Mutating a minibinder against a winged helix DNA-binding protein

The target is a winged helix DNA-binding protein from Alphaproteobacteria.

Target sequence: MYCMQNKVCLVKRREDSAMLLNGRLKGMELSQVPHGASVLAVAVFRLSRFLKSQVMRTVSDAGDIGLVSWRILMGLSLVDTATQRELVDFTRMEQAQLSRALKDMCDQGLIDSKPSETDRRARLFFLTEEGRATHQTLLPVVTRITDAIDAALSPEERFQFLEMCSRIERAASSAVTELPDAGQINLNPDSESSPEEVRT

Starting binder sequence: MKEDKEFLIALADYLKNHDFSKEEALMLLYKQADSYLRGAKENGDEEAIKFFKRLKKALKRLFREARKGEITVSEFLDKTMEYIEEN

Modelled complex:
Amino acid sequence: MYCMQNKVCLVKRREDSAMLLNGRLKGMELSQVPHGASVLAVAVFRLSRFLKSQVMRTVSDAGDIGLVSWRILMGLSLVDTATQRELVDFTRMEQAQLSRALKDMCDQGLIDSKPSETDRRARLFFLTEEGRATHQTLLPVVTRITDAIDAALSPEERFQFLEMCSRIERAASSAVTELPDAGQINLNPDSESSPEEVRT
Amino acid sequence: MKEDKEFLIALADYLKNHDFSKEEALMLLYKQADSYLRGAKENGDEEAIKFFKRLKKALKRLFREARKGEITVSEFLDKTMEYIEEN
């Protein structure tokens, strides 16, 4: 059987067939999946970028602030004061990006800072009255979006989603741990990849 | 409310096993508890309203203990799950 010339092998590679037949996944074109890439990894990455862009657009349209500024407002509304290091952990933003956002927000009068009582070289950031009012104005608009995302899945599906994320993470971690001395071979003379970069 | 508690426990366990920071854990658990509180208010479920209000307060208290170094992030999450199971 000349099976290799029909699409059987390609279909089997894409045979996570629910994902391929999920041309029903609106907003994703299956032809954009690179050869050799995991369809699951690509779908998760694109979904993450899409959801992030929806919140970013919302806070920009409703409050004229960026996503990083919104995350800072949300964190400080919840914990009252935080150092910059705590805000890095809280927002999971790049430190340089966070530093710029903190400076801009101070200049806008949304936050302020005071010396830390426990570490004289650290400052505690907190919401001003204007910052708190901005957070209160934006919170219901953002909550509508995050509630809609959560409502897209049944309670059981949300539980199963977390379990599947865990299984994928463990599988990927195990595969990396079992790699041989992969640093011994430089096989990328013709291709450039962006060194790293992804920090969500 | 039983199903909501089961999901919160699953979420806290997930956060514990995937190296989430105490700040991320607070934000995710607090938002979820608040969502359930809003749903309980819509349904007039007074026992759920009381529980989720107390859970939100407990989350902030446990976070302050973790921030002070009195408990670890793992203990913060374990104590959150214990609170949900016991109440």

All structures and outcomes here are computed predictions, not measurements.

1. In the starting binder, our initial running best, E24 on helix 2 forms a salt bridge with target R92, and K60 on helix 3 rests against target L78. Would you agree that E24L with K60A makes a better predicted binder? Disagree; it is predicted to bind worse, and both mutations are dropped. L24 only grazes R92, and A60 has no lasting contact. Losing the charge pair is a plausible cause, though shortening K60 may also contribute.

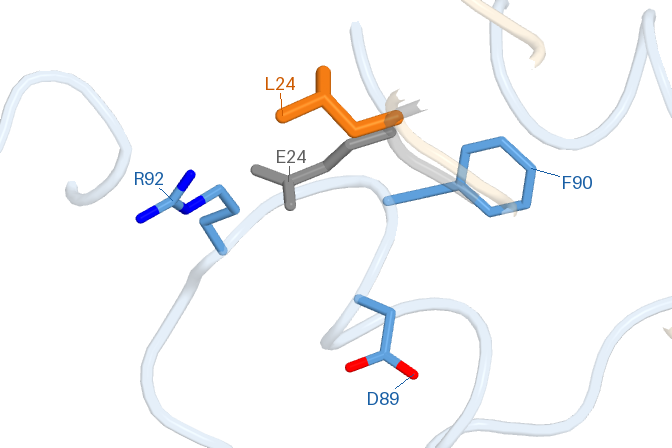
E24L is shown near target D89, F90 and R92, with the old side chain gray, the new one orange and target residues blue. These views use one predicted model apiece and draw its polar contacts as dashes; the discussion ignores those that don't recur across predictions.

2. Binder K31, on helix 2, lies against target T146 and forms salt bridges with D147 and D150. Can you say whether K31F raises predicted binding? It doesn't; predicted binding is flat, so K31 stays. The ring meets target M74 and L78 instead, while binder S35 gains a hydrogen bond to target D147 and binder R38 reaches target T143. These gains may offset the lost salt bridges.

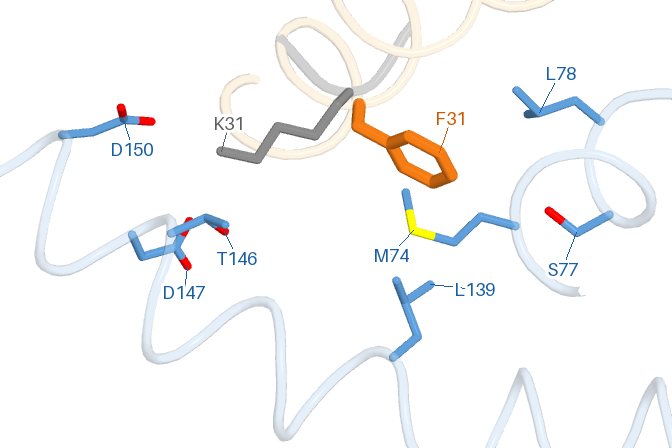
K31F is shown with target M74, L78, T146, D147 and D150.

3. Binder Q32, on helix 2, hydrogen-bonds to target R158. Suppose Q32T were present: would the binder be predicted to bind more poorly? No, it is predicted to be about as good, and Q32 stays. The shorter threonine makes no consistent contact, while binder Y14 and S21 pick up target C165 and D89, respectively. The hydrogen bond seems either minor or easily compensated.

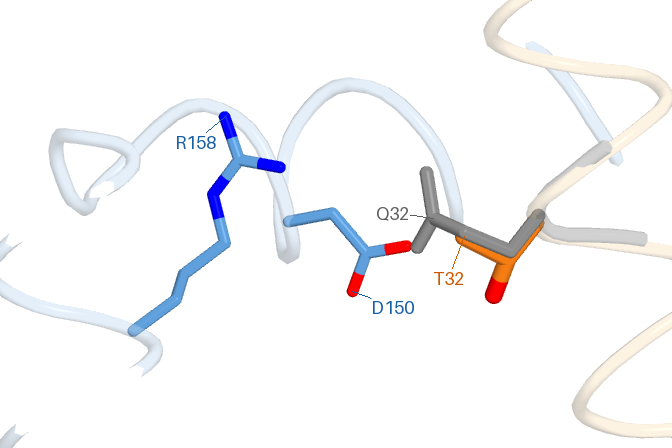
Q32T is shown with target D150 and R158.

4. Binder Y30, on helix 2, leans on target L78. Binder R67, on helix 3, touches target V79, hydrogen-bonds to the T81 backbone and forms a salt bridge with E86. Could you tell me whether Y30L with R67M improves predicted affinity? No, predicted affinity drops, and neither is kept. L30 scarcely reaches L78, and M67 lies against E86 with no charge to pair with it. Binder E24 and K60 also lose their packing against target R92 and L78. The missing ring, the missing charge or both could be responsible.

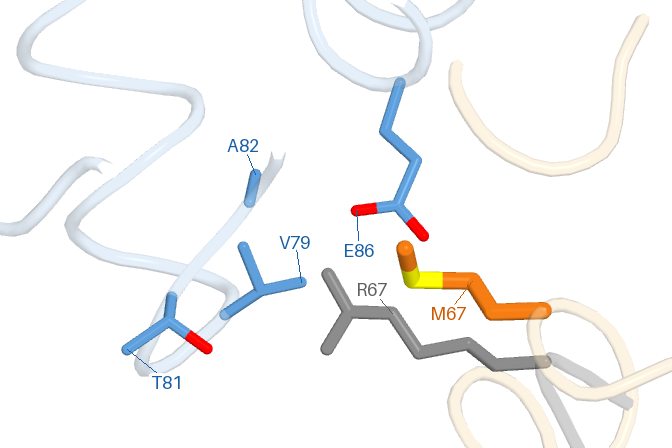
R67M is shown with target V79, T81, A82 and E86.

5. On binder helix 1, F7 nestles against target R158, F159 and L162, and binder Y14 also touches L162. Would you agree that F7S with Y14I should outdo the running best? Disagree; it is predicted to bind worse and is set aside. I14 still meets L162, but S7 loses hold of the target. Binder H18 gains a hydrogen bond to target E163, and binder F63 meets target F90. A small polar serine probably covers this largely nonpolar patch poorly, though Y14I may share the blame.

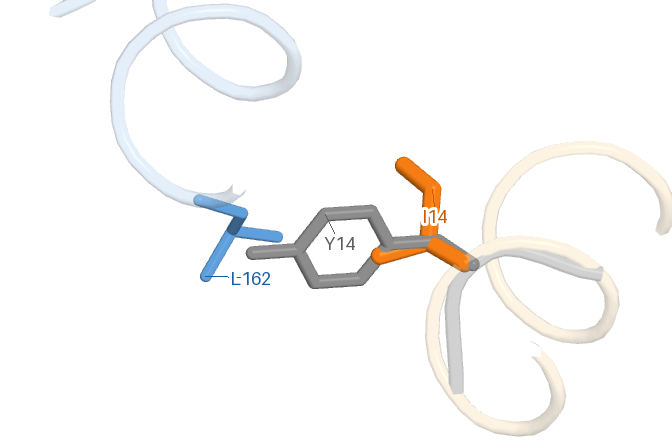
Y14I is shown beside target L162, with the old binder laid onto the new pose.

6. Binder E3, on helix 1, only brushes target P155 and E156, and binder S21, in the loop after that helix, only brushes target D89. Does E3I with S21Y raise predicted binding? It doesn't; predicted binding is flat, and the running best stands. I3 settles against P155, Y21 lies along target D89 and R92, and binder Y14 reaches target C165. The added contacts may be too exposed to water to count for much.

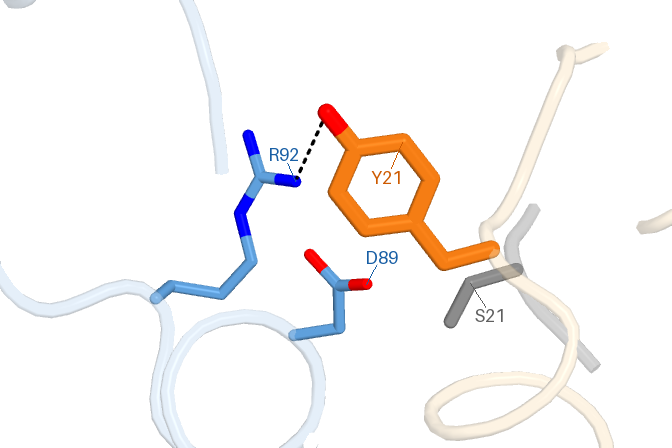
S21Y is shown with target D89 and R92.

7. Binder F63, on helix 3, sits against target V79. Suppose F63Y were present: would predicted binding suffer? No, it is about as good as before, and F63 stays. Tyrosine keeps the V79 contact, while binder R67 shifts its packing from target V79 to E86. The ring common to both residues probably does the work here.

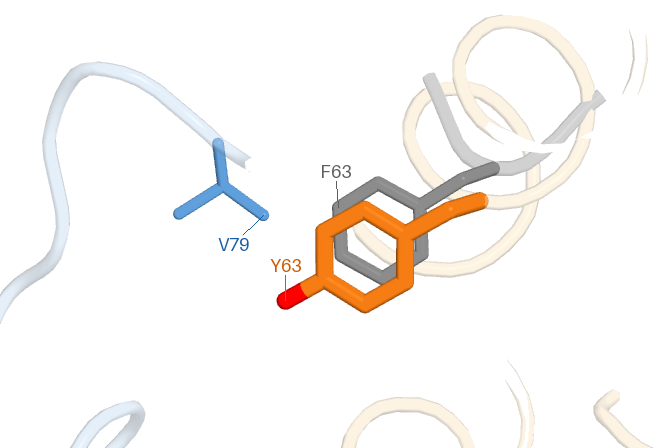
F63Y is shown beside target V79.

8. Binder loop residue S21 skims target D89, and binder L26, on helix 2, touches target L78. Could you tell me whether S21P with L26F improves predicted affinity? No, predicted affinity is steady, and neither is kept. P21 rests on D89, F26 stays on L78, and binder F63 reaches target F90. Meanwhile binder K31 loses its salt bridge to target D147, and binder K60 leaves L78. Gains and losses may roughly cancel.

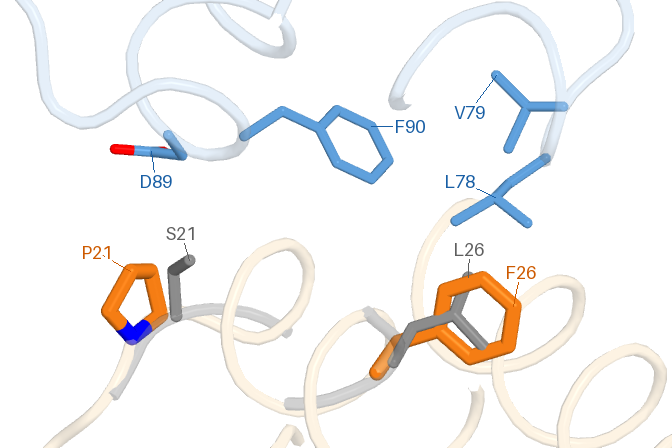
L26F and S21P are shown with target L78, V79, D89 and F90.

9. Binder L11, on helix 1, has only glancing contact with target L162, while binder K60 rests against target L78. Would you agree that L11V with K60M makes a better predicted binder? Disagree; the prediction is about equal, so the running best stands. V11 remains marginal, M60 hardly meets L78, and binder R67 slips off target V79. This suggests that close contact from position 60 is dispensable.

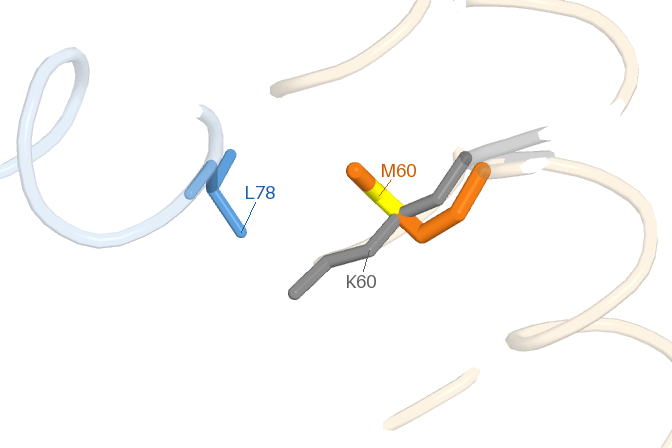
K60M is shown beside target L78.

10. Binder H18, in the loop after helix 1, hydrogen-bonds to target S166 and E169. Binder K31 touches target T146 and pairs with D147 and D150. Does H18R with K31Q raise predicted binding? It does, and this design becomes the running best. R18 keeps the hydrogen bond to S166 and forms a salt bridge with E169, whereas Q31 merely grazes target M74. Binder S21 and R38 gain contact with target D89 and T143, and binder R67 leaves target V79. Arginine's reach and positive charge plausibly suit E169, but neither mutation is tested alone, so the credit belongs to the pair.

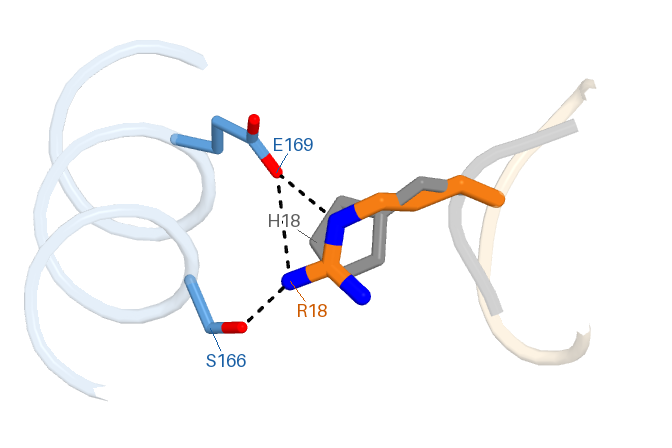
H18R is shown with target S166 and E169.

11. Binder F7 lies against target R158, F159 and L162, while binder R67 bonds to the target's T81 backbone and pairs with its E86. Suppose F7H and R67H were present: would this be a poorer predicted binder? Yes, a far poorer one, and both are dropped. H7 makes only faint contact with target P155 and R158. H67 touches and hydrogen-bonds to E86, but the salt bridge is gone. Histidine is more polar than phenylalanine and, unlike arginine, usually uncharged, so it may serve poorly at either site.

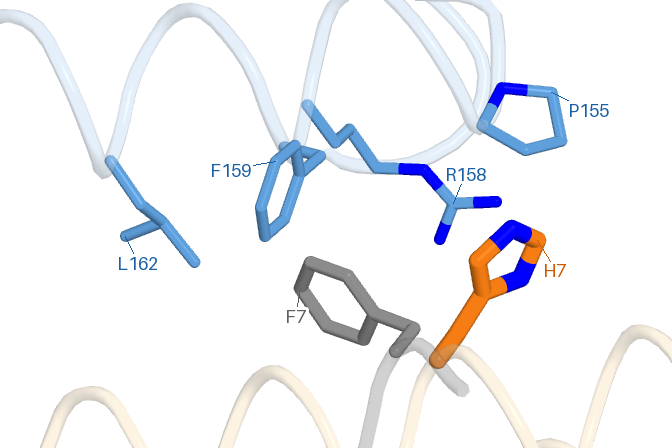
F7H is shown with target P155, R158, F159 and L162.

12. In the running best, Y14 touches target L162 and C165 and hydrogen-bonds to E169, and binder Y30 leans on target L78. Could you tell me whether Y14I with Y30I improves predicted affinity? No, predicted affinity drops, and both tyrosines stay. I14 retains only L162, I30 still meets L78, and binder K60 loses L78. Isoleucine lacks tyrosine's reach and hydroxyl, which may matter at either position or both.

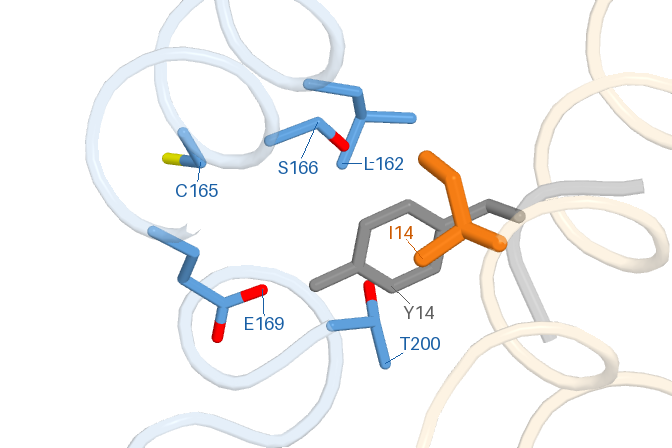
Y14I is shown with target L162, C165, S166 and E169.

13. Binder E6, on helix 1, has no regular contact with the target. Would you agree that E6R should outdo the running best? Disagree; predicted binding is about equal, and E6 stays. R6 forms a salt bridge with target E156 and lies against F159, and binder E3 meets target P155. The contacts do not explain the lack of gain.

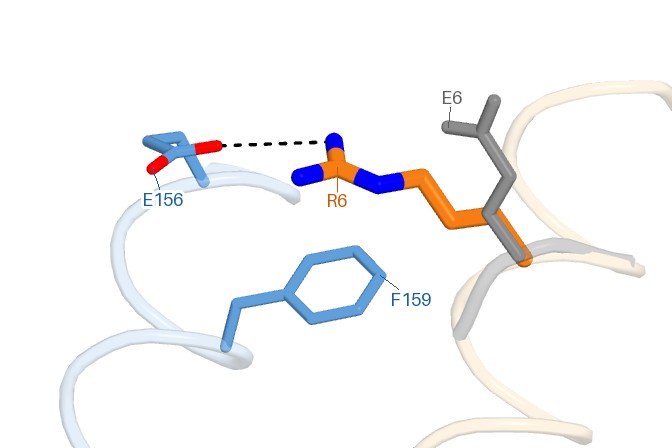
E6R is shown with target E156 and F159.

14. Binder M27, on helix 2, touches target M74 and F90. Can you say whether M27L raises predicted binding? It doesn't; predicted binding is flat, so M27 stays. Leucine keeps M74 but no longer reaches F90. Either nonpolar side chain seems adequate here.

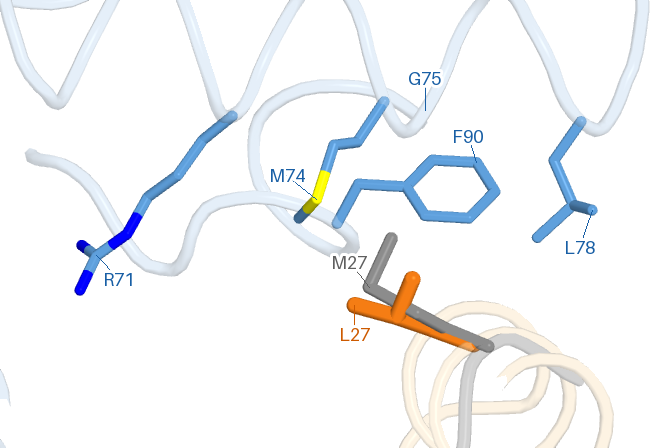
M27L is shown with target M74, G75, L78 and F90.

15. Binder E23, on helix 2, lies against target D89 and F90, close to the negative charges of target E86 and D89. Suppose E23M were present: would this be a poorer predicted binder? No, a better one, and E23M joins H18R and K31Q in the running best. M23 fits against target G75, V79, E86 and F90. Binder D19 gains a salt bridge with target R92, and binder E24 and R67 meet target F90 and V79, though binder R38 leaves target T143. Methionine probably helps both by removing charge repulsion and by filling a largely nonpolar site.

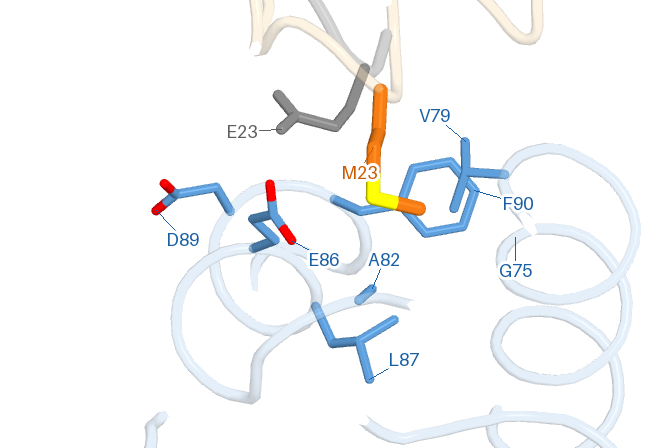
E23M is shown with target G75, V79, E86, D89 and F90.

16. With M23 in place, binder F63 still sits against target V79. Could you tell me whether F63Y improves predicted affinity in this setting? No, predicted affinity is steady, and F63 stays. Y63 keeps V79, while binder R67 gains a hydrogen bond to target T81 and loses V79. As in design 7, the hydroxyl appears to add little.

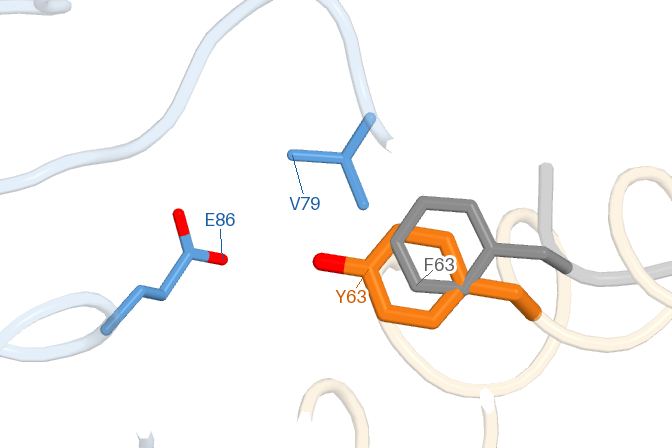
F63Y is shown with target V79 and E86.

17. Binder F20, in the loop after helix 1, only skims target R92. Would you agree that F20Y makes a better predicted binder? Disagree; the prediction is about equal, and F20 stays. Y20 engages R92 just as lightly, and binder R67 loses contact with target V79. The position probably lies too far toward the rim for a hydroxyl to matter.

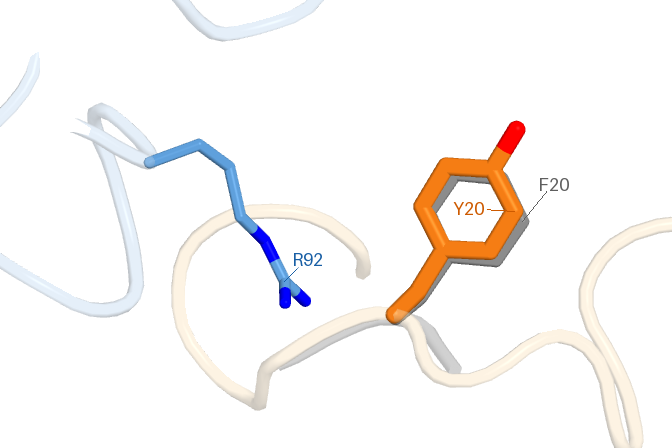
F20Y is shown beside target R92.

The best overall is design 15, which carries H18R, E23M and K31Q. It is predicted to bind far better than the starting binder, and its interface is modelled with confidence.

Final binder sequence: MKEDKEFLIALADYLKNRDFSKMEALMLLYQQADSYLRGAKENGDEEAIKFFKRLKKALKRLFREARKGEITVSEFLDKTMEYIEEN

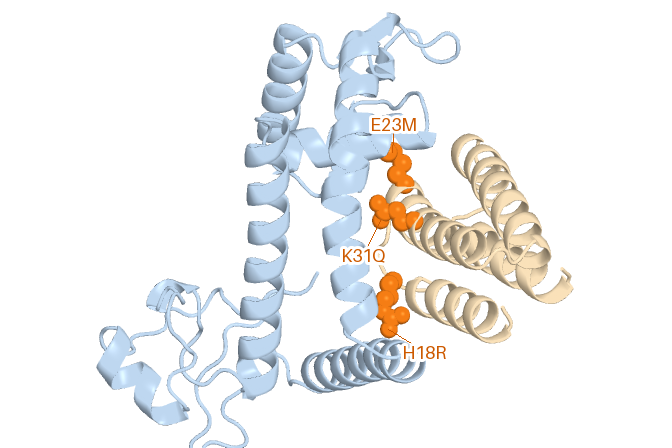
The whole final complex is shown with the target pale blue, the binder pale orange and the side chains from H18R, E23M and K31Q as orange spheres.

Against this target, the predictions most clearly favor an uncharged, flexible, nonpolar side chain such as methionine at binder position 23, facing target G75, V79 and F90. Around it, binder L26, M27, Y30 and F63 cover the hydrophobic surface of target M74, L78, V79 and F90, with leucine tolerated at 27 and tyrosine at 63. On binder helix 1, they favor keeping aromatic F7 and Y14 against the target helix bearing F159 and L162.

They also favor complementary charges around these patches: binder R18 with target E169, binder E24 with target R92, and binder R67 with target E86. The evidence for these, as for F7, Y14 and Y30, comes from paired mutations, so individual shares are uncertain. Binder position 31 can do without its salt bridges, and extra contacts from positions 3, 6 and 21 bring no evident gain. The predictions argue against an acidic side chain beside target E86 and D89, against trading the rings at binder positions 7, 14 and 30 for smaller side chains, and against removing the charges at 24 and 67.